Reading a Nanobody Interface on a Bacterial Tyrosine Phosphatase, Change by Change

The target is a bacterial protein-tyrosine-phosphatase, an enzyme that removes phosphate groups from tyrosine residues in proteins. The binder is a nanobody, a single antibody domain that usually meets its target through three loops, CDR1, CDR2 and CDR3. Both chains are numbered sequentially as shown, not by an antibody scheme.

Target sequence: MSSSTEPVKVLFVCLGNICRSPVAEGVLRDKISEKGLVASVHIDSAGTGAWHVGEQPDRRMRLTARQFGVSLEDIRARKLADEDLWTFDHIFAMDRSNYEDICYLDASGAYHSRVQLFRTFDPSADSPDVPDPYYGGQDGFERVFEMVDRTCDAITEYLIEQHSLSAIGEPGRHK

Starting design: QVQLQESGGGLVQAGGSLRLSCAASGNTFSSIYMGWYRQAPGKEREFVAAIIWNDSTRYADSVKGRFTISRDNAKNTVYLQMNSLKPEDTAVYYCASGFDLYWGQGTQVTVSS

Structures and outcomes alike are computed predictions, judged at the binding interface, not laboratory measurements. Whether any of these designs really binds is unknown.

In the starting model, all three loops touch the target. In CDR1, Ile32 lies against the target's Thr120, Phe121 and Tyr158, Tyr33 touches Thr120, and Ser30 hydrogen-bonds to Gln116. In CDR2, Ile52 meets Pro123, Trp53 covers Phe121, Glu157, Tyr158 and Glu161, and Arg58 reaches the loop from Ser124 to Asp126. In CDR3, Phe99 sits among residues from Arg119 to Pro128, Asp100 forms a salt bridge with Arg96, Leu101 rests on Tyr99 and Leu117, and Tyr102 hydrogen-bonds to Tyr99. Each round below tests its changes on the working design, the best one so far.

Round 1. Four changes are made together: arginine in place of Met34 in CDR1, and phenylalanine in place of Trp53, lysine in place of Ser56 and glutamate in place of Arg58, all in CDR2. The predicted effect is neutral, and the starting design remains the working design. Phe53 gives up the target's Glu161 but gains Ala154, and Lys56 makes fuller contact with Pro123. Glu58, however, loses the hydrogen bond that Arg58 makes to the backbone of Ala125. Gains and losses may cancel, but the combination cannot show which change does what.

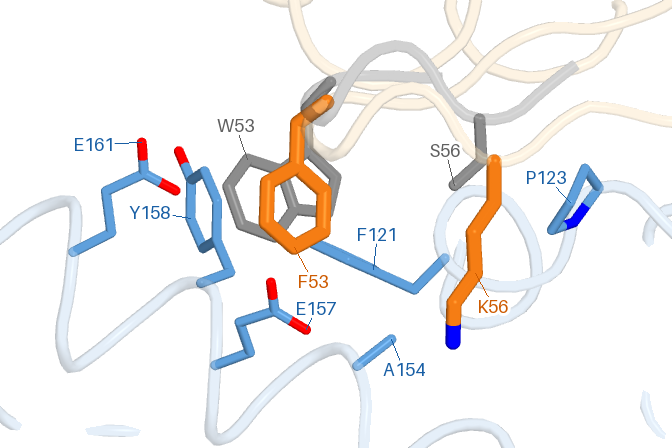
Binder changes W53F and S56K near target residues Phe121, Pro123, Ala154, Glu157, Tyr158 and Glu161, with old side chains gray, new ones orange and target residues blue. Only one of the repeated predictions is pictured each time, with dashes for its possible hydrogen bonds; the description keeps to bonds found in a majority of the models.

Round 2. Arginine in place of Tyr33, in CDR1, is the only change. It is computed to be neutral, so the working design stays as it is. Like the tyrosine, Arg33 touches the target's Thr120, and its side chain adds a hydrogen bond to the backbone of Ala125. Elsewhere, the binder's Arg58 loses its contact with Asp126. The new polar contact may be offset by that loss.

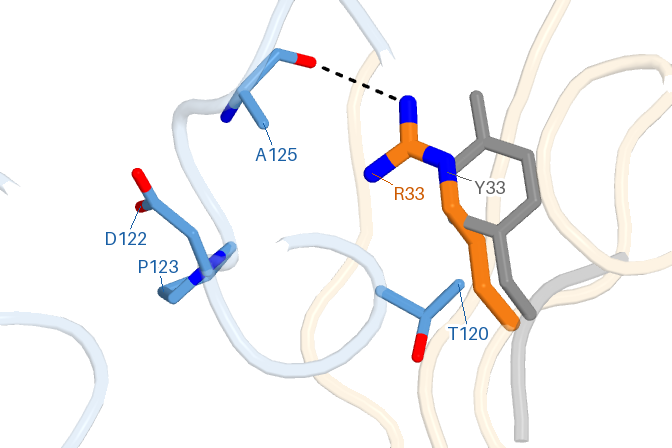
Binder change Y33R near target residues Thr120, Asp122, Pro123 and Ala125.

Round 3. Serine in place of Asp100 changes the middle of CDR3. The modelled interaction gets much weaker, and the change is dropped. Asp100 forms a salt bridge with the target's Arg96; with serine, the model no longer places the binder with confidence. A likely reason is charge: serine is neutral and cannot form a salt bridge with an arginine.

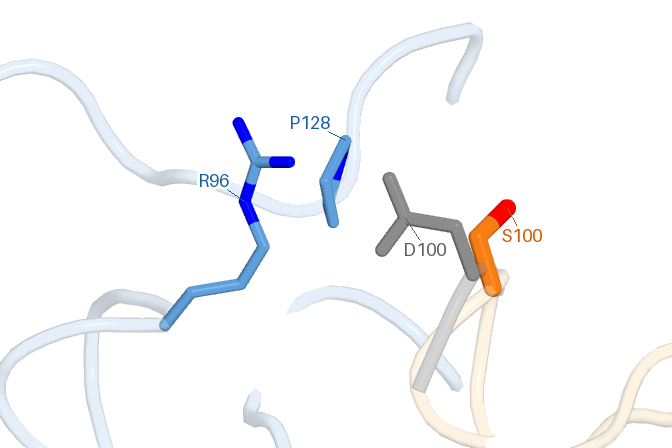
Binder change D100S near target residues Arg96 and Pro128.

Round 4. Lysine replaces Tyr33 in CDR1, and serine replaces Ile52 in CDR2. Together they are computed to be strongly unfavorable, and neither is kept. In the working design, Tyr33 touches the target's Thr120 and Ile52 rests on Pro123; the changed binder has no dependable position from which to read new contacts. Serine is smaller and more polar than isoleucine, which may cost the contact with Pro123, but the pair leaves the blame undivided.

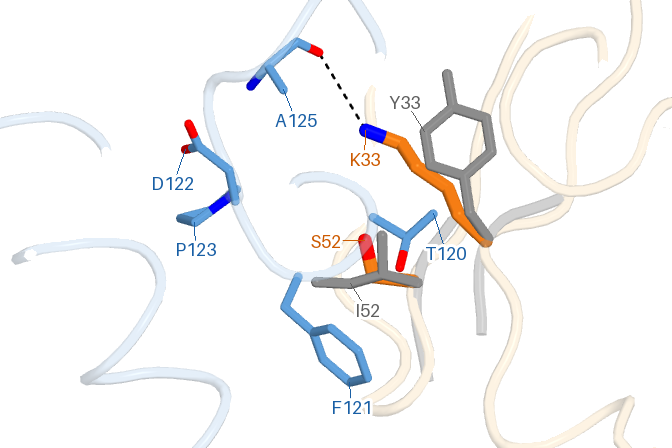
Binder changes Y33K and I52S near target residues Thr120, Phe121, Asp122, Pro123 and Ala125.

Round 5. Phenylalanine in place of Trp53, in CDR2, is tested alone. The predicted effect is positive, and Phe53 enters the working design. The tryptophan lies against the target's Phe121, Glu157, Tyr158 and Glu161. The phenylalanine keeps the first three, lets go of Glu161 and reaches Ala154. A smaller aromatic ring plausibly suits this mostly hydrophobic patch better.

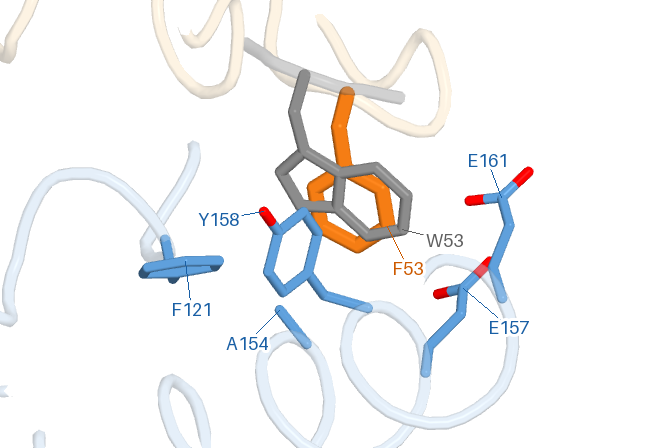
Binder change W53F near target residues Phe121, Ala154, Glu157, Tyr158 and Glu161.

Round 6. Two CDR1 residues change: arginine in place of Phe29 and arginine in place of Tyr33. The modelled interaction gets stronger, and both arginines are carried forward. Phe29 has no steady contact with the target, whereas the side chain of Arg29 hydrogen-bonds to His90 and to the backbone of Asp89, and its own backbone bonds to Gln116. Arg33 keeps Thr120 and bonds to the backbone of Asp122 and Ala125. Long, charged side chains probably suit these polar surroundings, though the pair shares the credit.

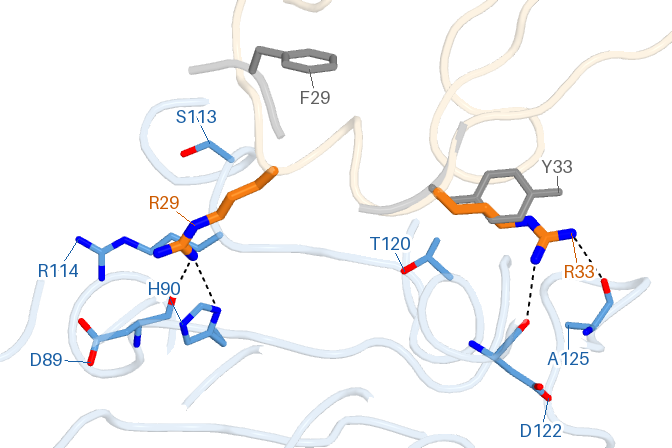
Binder changes F29R and Y33R near target residues Asp89, His90, Ser113, Arg114, Thr120, Asp122 and Ala125, with the old binder laid onto the new pose.

Round 7. CDR3 takes tyrosine in place of Phe99 and alanine in place of Leu101. The predicted effect is strongly negative, and the working design is unchanged. Tyr99 keeps most of the phenylalanine's contacts and adds hydrogen bonds to the backbone of the target's Arg119 and Ser127, but loses Thr120. Ala101 has no steady contact, where Leu101 rests on the target's Tyr99 and Leu117. The smaller alanine may leave a gap there, though the two changes are not separated.

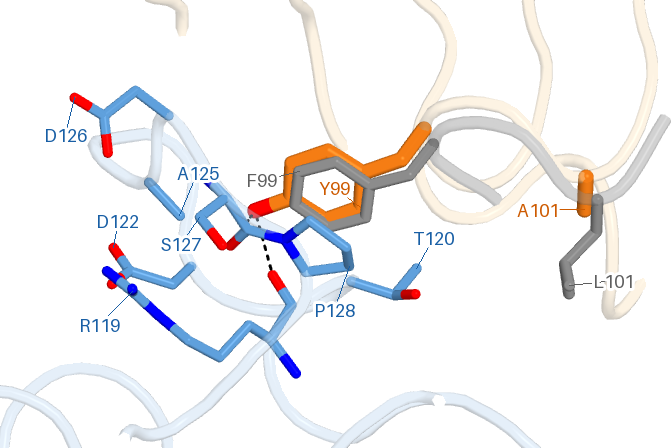
Binder changes F99Y and L101A near target residues Arg119, Thr120, Asp122, Ala125, Asp126, Ser127 and Pro128.

Round 8. Lysine in place of Arg58 is a single change in CDR2. It is computed to make essentially no difference, and arginine stays. Arg58 touches the target's Pro123 and Ser124; Lys58 touches Ser124 and Ala125 and hydrogen-bonds to the backbone of Ser124. Since both side chains are long and positively charged, it is reasonable that either one serves.

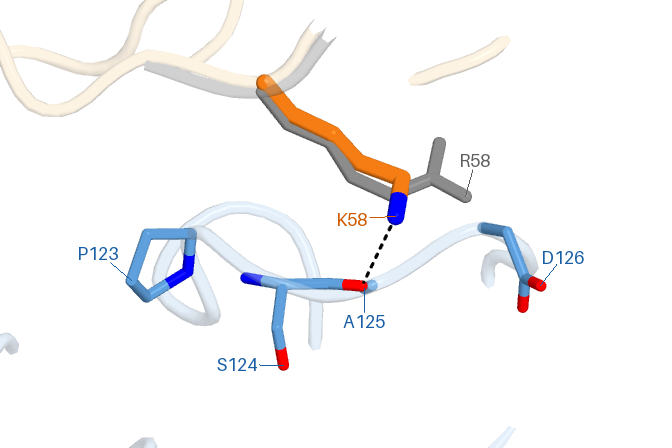
Binder change R58K near target residues Pro123, Ser124, Ala125 and Asp126.

Round 9. Alanine in place of Gly98 adds one methyl group at the start of the CDR3 contact region. This is computed to be favorable, and Ala98 joins the working design. Before and after, the residue only grazes the target's Leu117 and Thr120, so the contacts do not explain the gain. Alanine is less flexible than glycine, which might steady the loop, but the model does not show this directly.

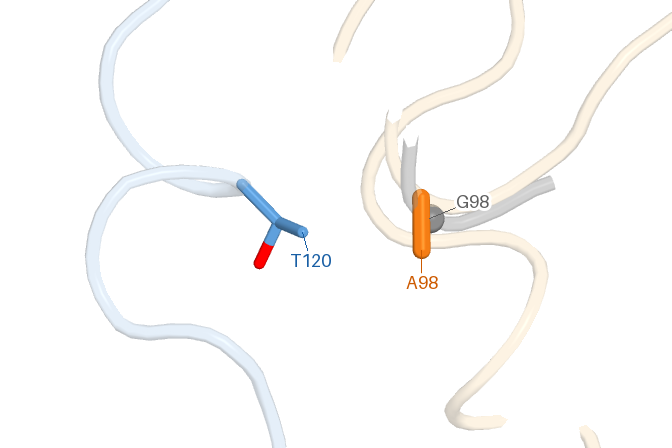
Binder change G98A near target residue Thr120.

Round 10. Tyrosine in place of Asn27 puts a large aromatic side chain at the edge of CDR1. The modelled interaction gets weaker, and asparagine is retained. Asn27 touches the target's Ser113. Tyr27 keeps that contact and adds hydrogen bonds to the backbone of Ser113 and Val115, so the listed contacts would suggest the opposite result. They leave it unexplained, a reminder that extra hydrogen bonds do not guarantee a better prediction.

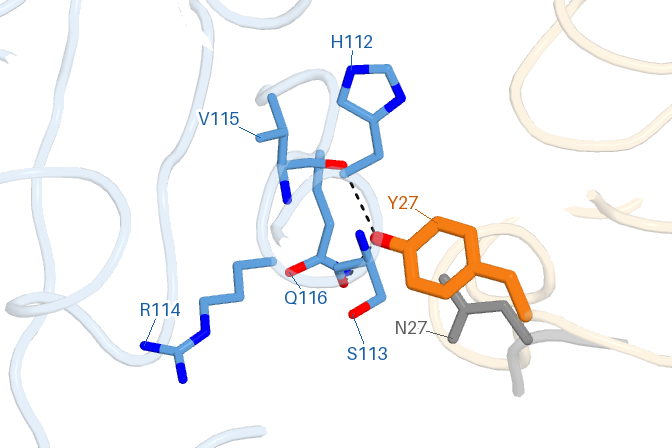
Binder change N27Y near target residues His112, Ser113, Arg114, Val115 and Gln116.

Round 11. Aspartate in place of Arg29 reverses the charge at this CDR1 position. The predicted effect is negative, and Arg29 stays. The arginine side chain bonds to the target's His90 and to the backbone of Asp89, and it lies against Gln116. Asp29 keeps only a hydrogen bond from its own backbone to Gln116, while the binder's Gln1 gains one to His112. The shorter, negative side chain probably cannot replace what arginine does beside Asp89.

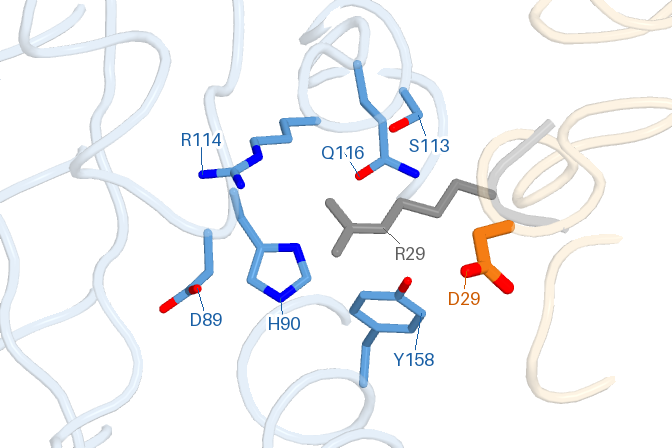
Binder change R29D near target residues Asp89, His90, Ser113, Arg114, Gln116 and Tyr158.

Round 12. Four changes arrive together: serine in place of Thr28, leucine in place of Ser31 and valine in place of Ile32 in CDR1, with lysine in place of Arg58 in CDR2. As a set they are computed to be favorable, and all four are carried forward. Positions 28 and 31 have no steady target contact before or after. Val32 touches the same Thr120, Phe121 and Tyr158 as isoleucine, and Lys58 keeps the hydrogen bond to the backbone of Ser124 but loses Pro123. The contacts do not account for the gain, and no single change can claim it.

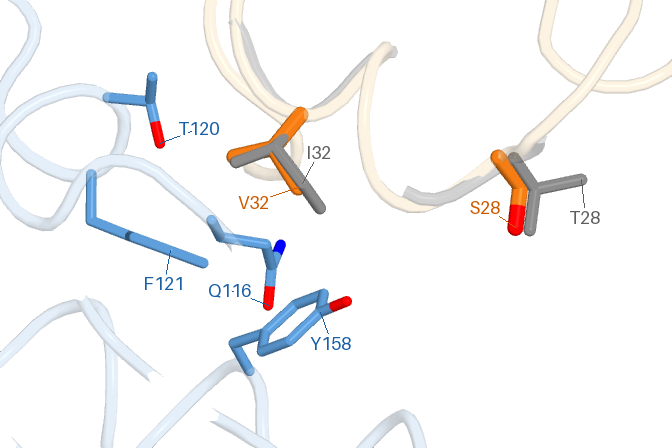
Binder changes I32V and T28S near target residues Gln116, Thr120, Phe121 and Tyr158.

Round 13. Proline replaces Arg29 in CDR1, leucine replaces Phe53 and arginine replaces Asn54 in CDR2, and tyrosine replaces Asp100 in CDR3. The modelled interaction gets much weaker, and none of the four is kept. The changes put at risk Arg29's polar contacts, Phe53's aromatic contacts, Asn54's hydrogen bond to the target's Glu157 and Asp100's salt bridge with Arg96. The model gives no trustworthy placement afterwards. Losing the negative charge at position 100 is a plausible contributor, but the shares cannot be divided.

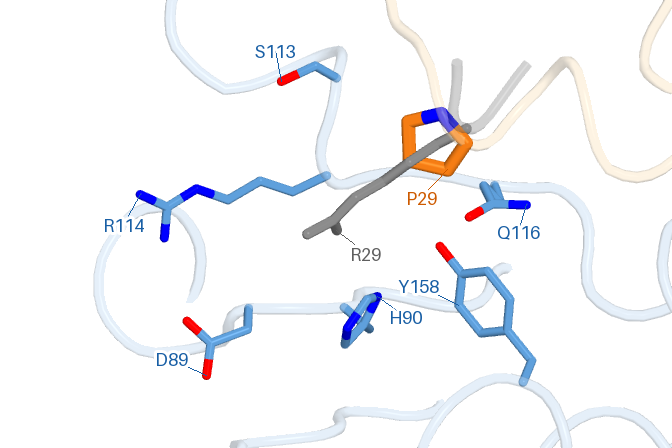
Binder change R29P near target residues Asp89, His90, Ser113, Arg114, Gln116 and Tyr158.

Round 14. Arginine in place of Ile52, in CDR2, is tested alone. It is computed to be strongly unfavorable, and isoleucine remains. Arg52 still touches the target's Pro123, but its neighbors suffer: Arg33 loses its hydrogen bonds to the backbone of Asp122 and Ala125, and Ser56 loses Pro123. New contacts from Phe99 to Asp126 and from Tyr102 to Tyr99 do not make up for this. A larger, charged side chain probably disturbs a spot that suits a compact hydrophobic one.

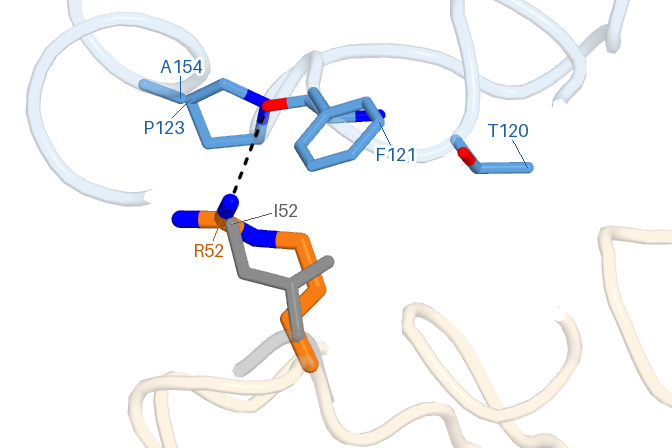
Binder change I52R near target residues Thr120, Phe121, Pro123 and Ala154.

Round 15. Isoleucine replaces Val32 in CDR1, valine replaces Ile52 and glycine replaces Ser56 in CDR2, and tyrosine replaces Phe99 in CDR3. The predicted effect is strongly negative, and the working design stands. Ile32 loses the target's Thr120, Val52 still meets Pro123, and Gly56 hardly reaches it. Tyr99 gains a hydrogen bond to the backbone of Ser127 but loses Arg119 and Thr120. The added polarity at position 99 may hurt, but four changes together leave that open.

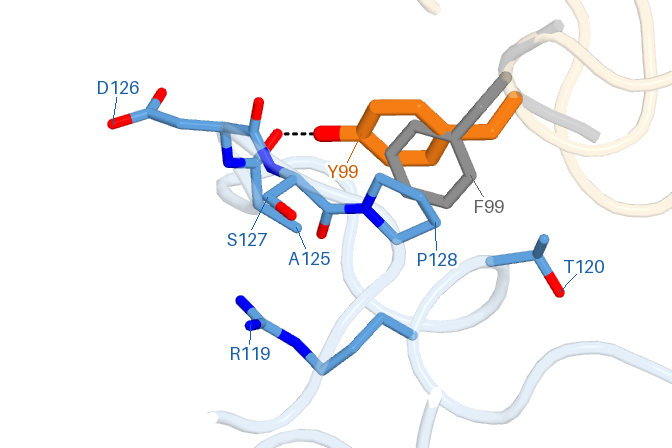
Binder change F99Y near target residues Arg119, Thr120, Ala125, Asp126, Ser127 and Pro128.

Round 16. Leucine in place of Val32, in CDR1, is paired with tyrosine in place of Phe53, in CDR2. The modelled interaction gets much weaker, and neither change is adopted. Leu32 loses the target's Thr120. Tyr53 hydrogen-bonds to the backbone of Ala154 and Tyr158 but no longer lies against Ala154 and Glu157. Arg29 and Arg33 also lose contacts. The added hydroxyl may fit poorly in this patch, though the larger Leu32 could matter as much.

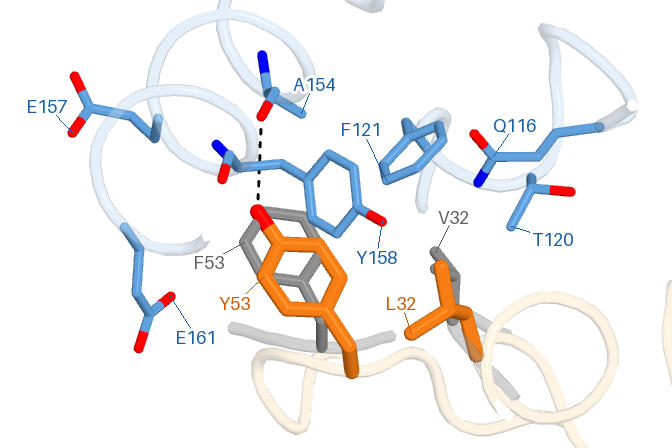
Binder changes F53Y and V32L near target residues Gln116, Thr120, Phe121, Ala154, Glu157, Tyr158 and Glu161.

Round 17. Isoleucine replaces Val32, valine replaces Ile52, glutamine replaces Phe53 and asparagine replaces Phe99, spanning all three loops. Together they are computed to be strongly unfavorable, and the working design is kept. Phe53 and Phe99 both make broad contacts with the target, and after the changes no reliable placement remains. Swapping two aromatic rings for polar side chains is a likely cause, though the round does not isolate either one.

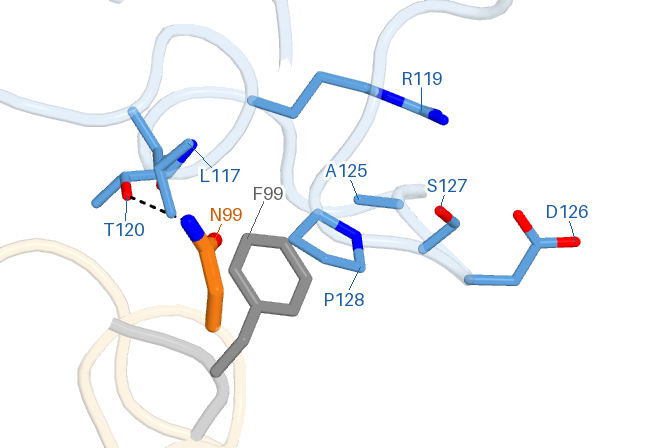
Binder change F99N near target residues Leu117, Arg119, Thr120, Ala125, Asp126, Ser127 and Pro128.

The best design overall is the one that stands after Round 12. It differs from the start by Ser28, Arg29, Leu31, Val32, Arg33, Phe53, Lys58 and Ala98, and its predicted interaction is far stronger than the starting design's.

Final design: QVQLQESGGGLVQAGGSLRLSCAASGNSRSLVRMGWYRQAPGKEREFVAAIIFNDSTKYADSVKGRFTISRDNAKNTVYLQMNSLKPEDTAVYYCASAFDLYWGQGTQVTVSS

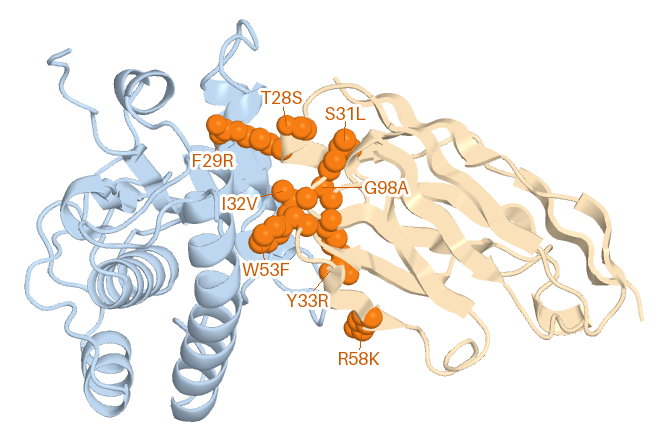
The whole final complex, with the target pale blue, the binder pale orange and the side chains that differ from the start shown as orange spheres.

What this target wants from a binder, as far as the predictions go, is a hydrophobic core held in place by well-placed charges. At position 53 they favor phenylalanine over tryptophan, against the patch around Phe121 and Tyr158; tyrosine, leucine and glutamine appear only in combinations that fail. Position 52 favors isoleucine against Pro123, and arginine there is clearly unfavorable. Phe99 and Leu101 are best left hydrophobic, although their replacements were never tested alone. Position 32 accepts isoleucine or valine, with no clean test between them.

The charges matter as well. Position 100 needs a negative side chain to face Arg96, and serine alone is enough to undo the prediction. Position 29 favors arginine near Asp89 and His90, and aspartate is worse. Arginine at position 33 is neutral alone and favorable alongside Arg29. Position 58 takes arginine or lysine about equally well. Asn27 is better left alone than enlarged to tyrosine, and alanine is favored over glycine at position 98, both for reasons the contacts do not reveal.

The predictions therefore favor keeping the aromatic and aliphatic contacts compact, matching charge to charge, and not adding polar groups to the hydrophobic patches merely to gain a hydrogen bond.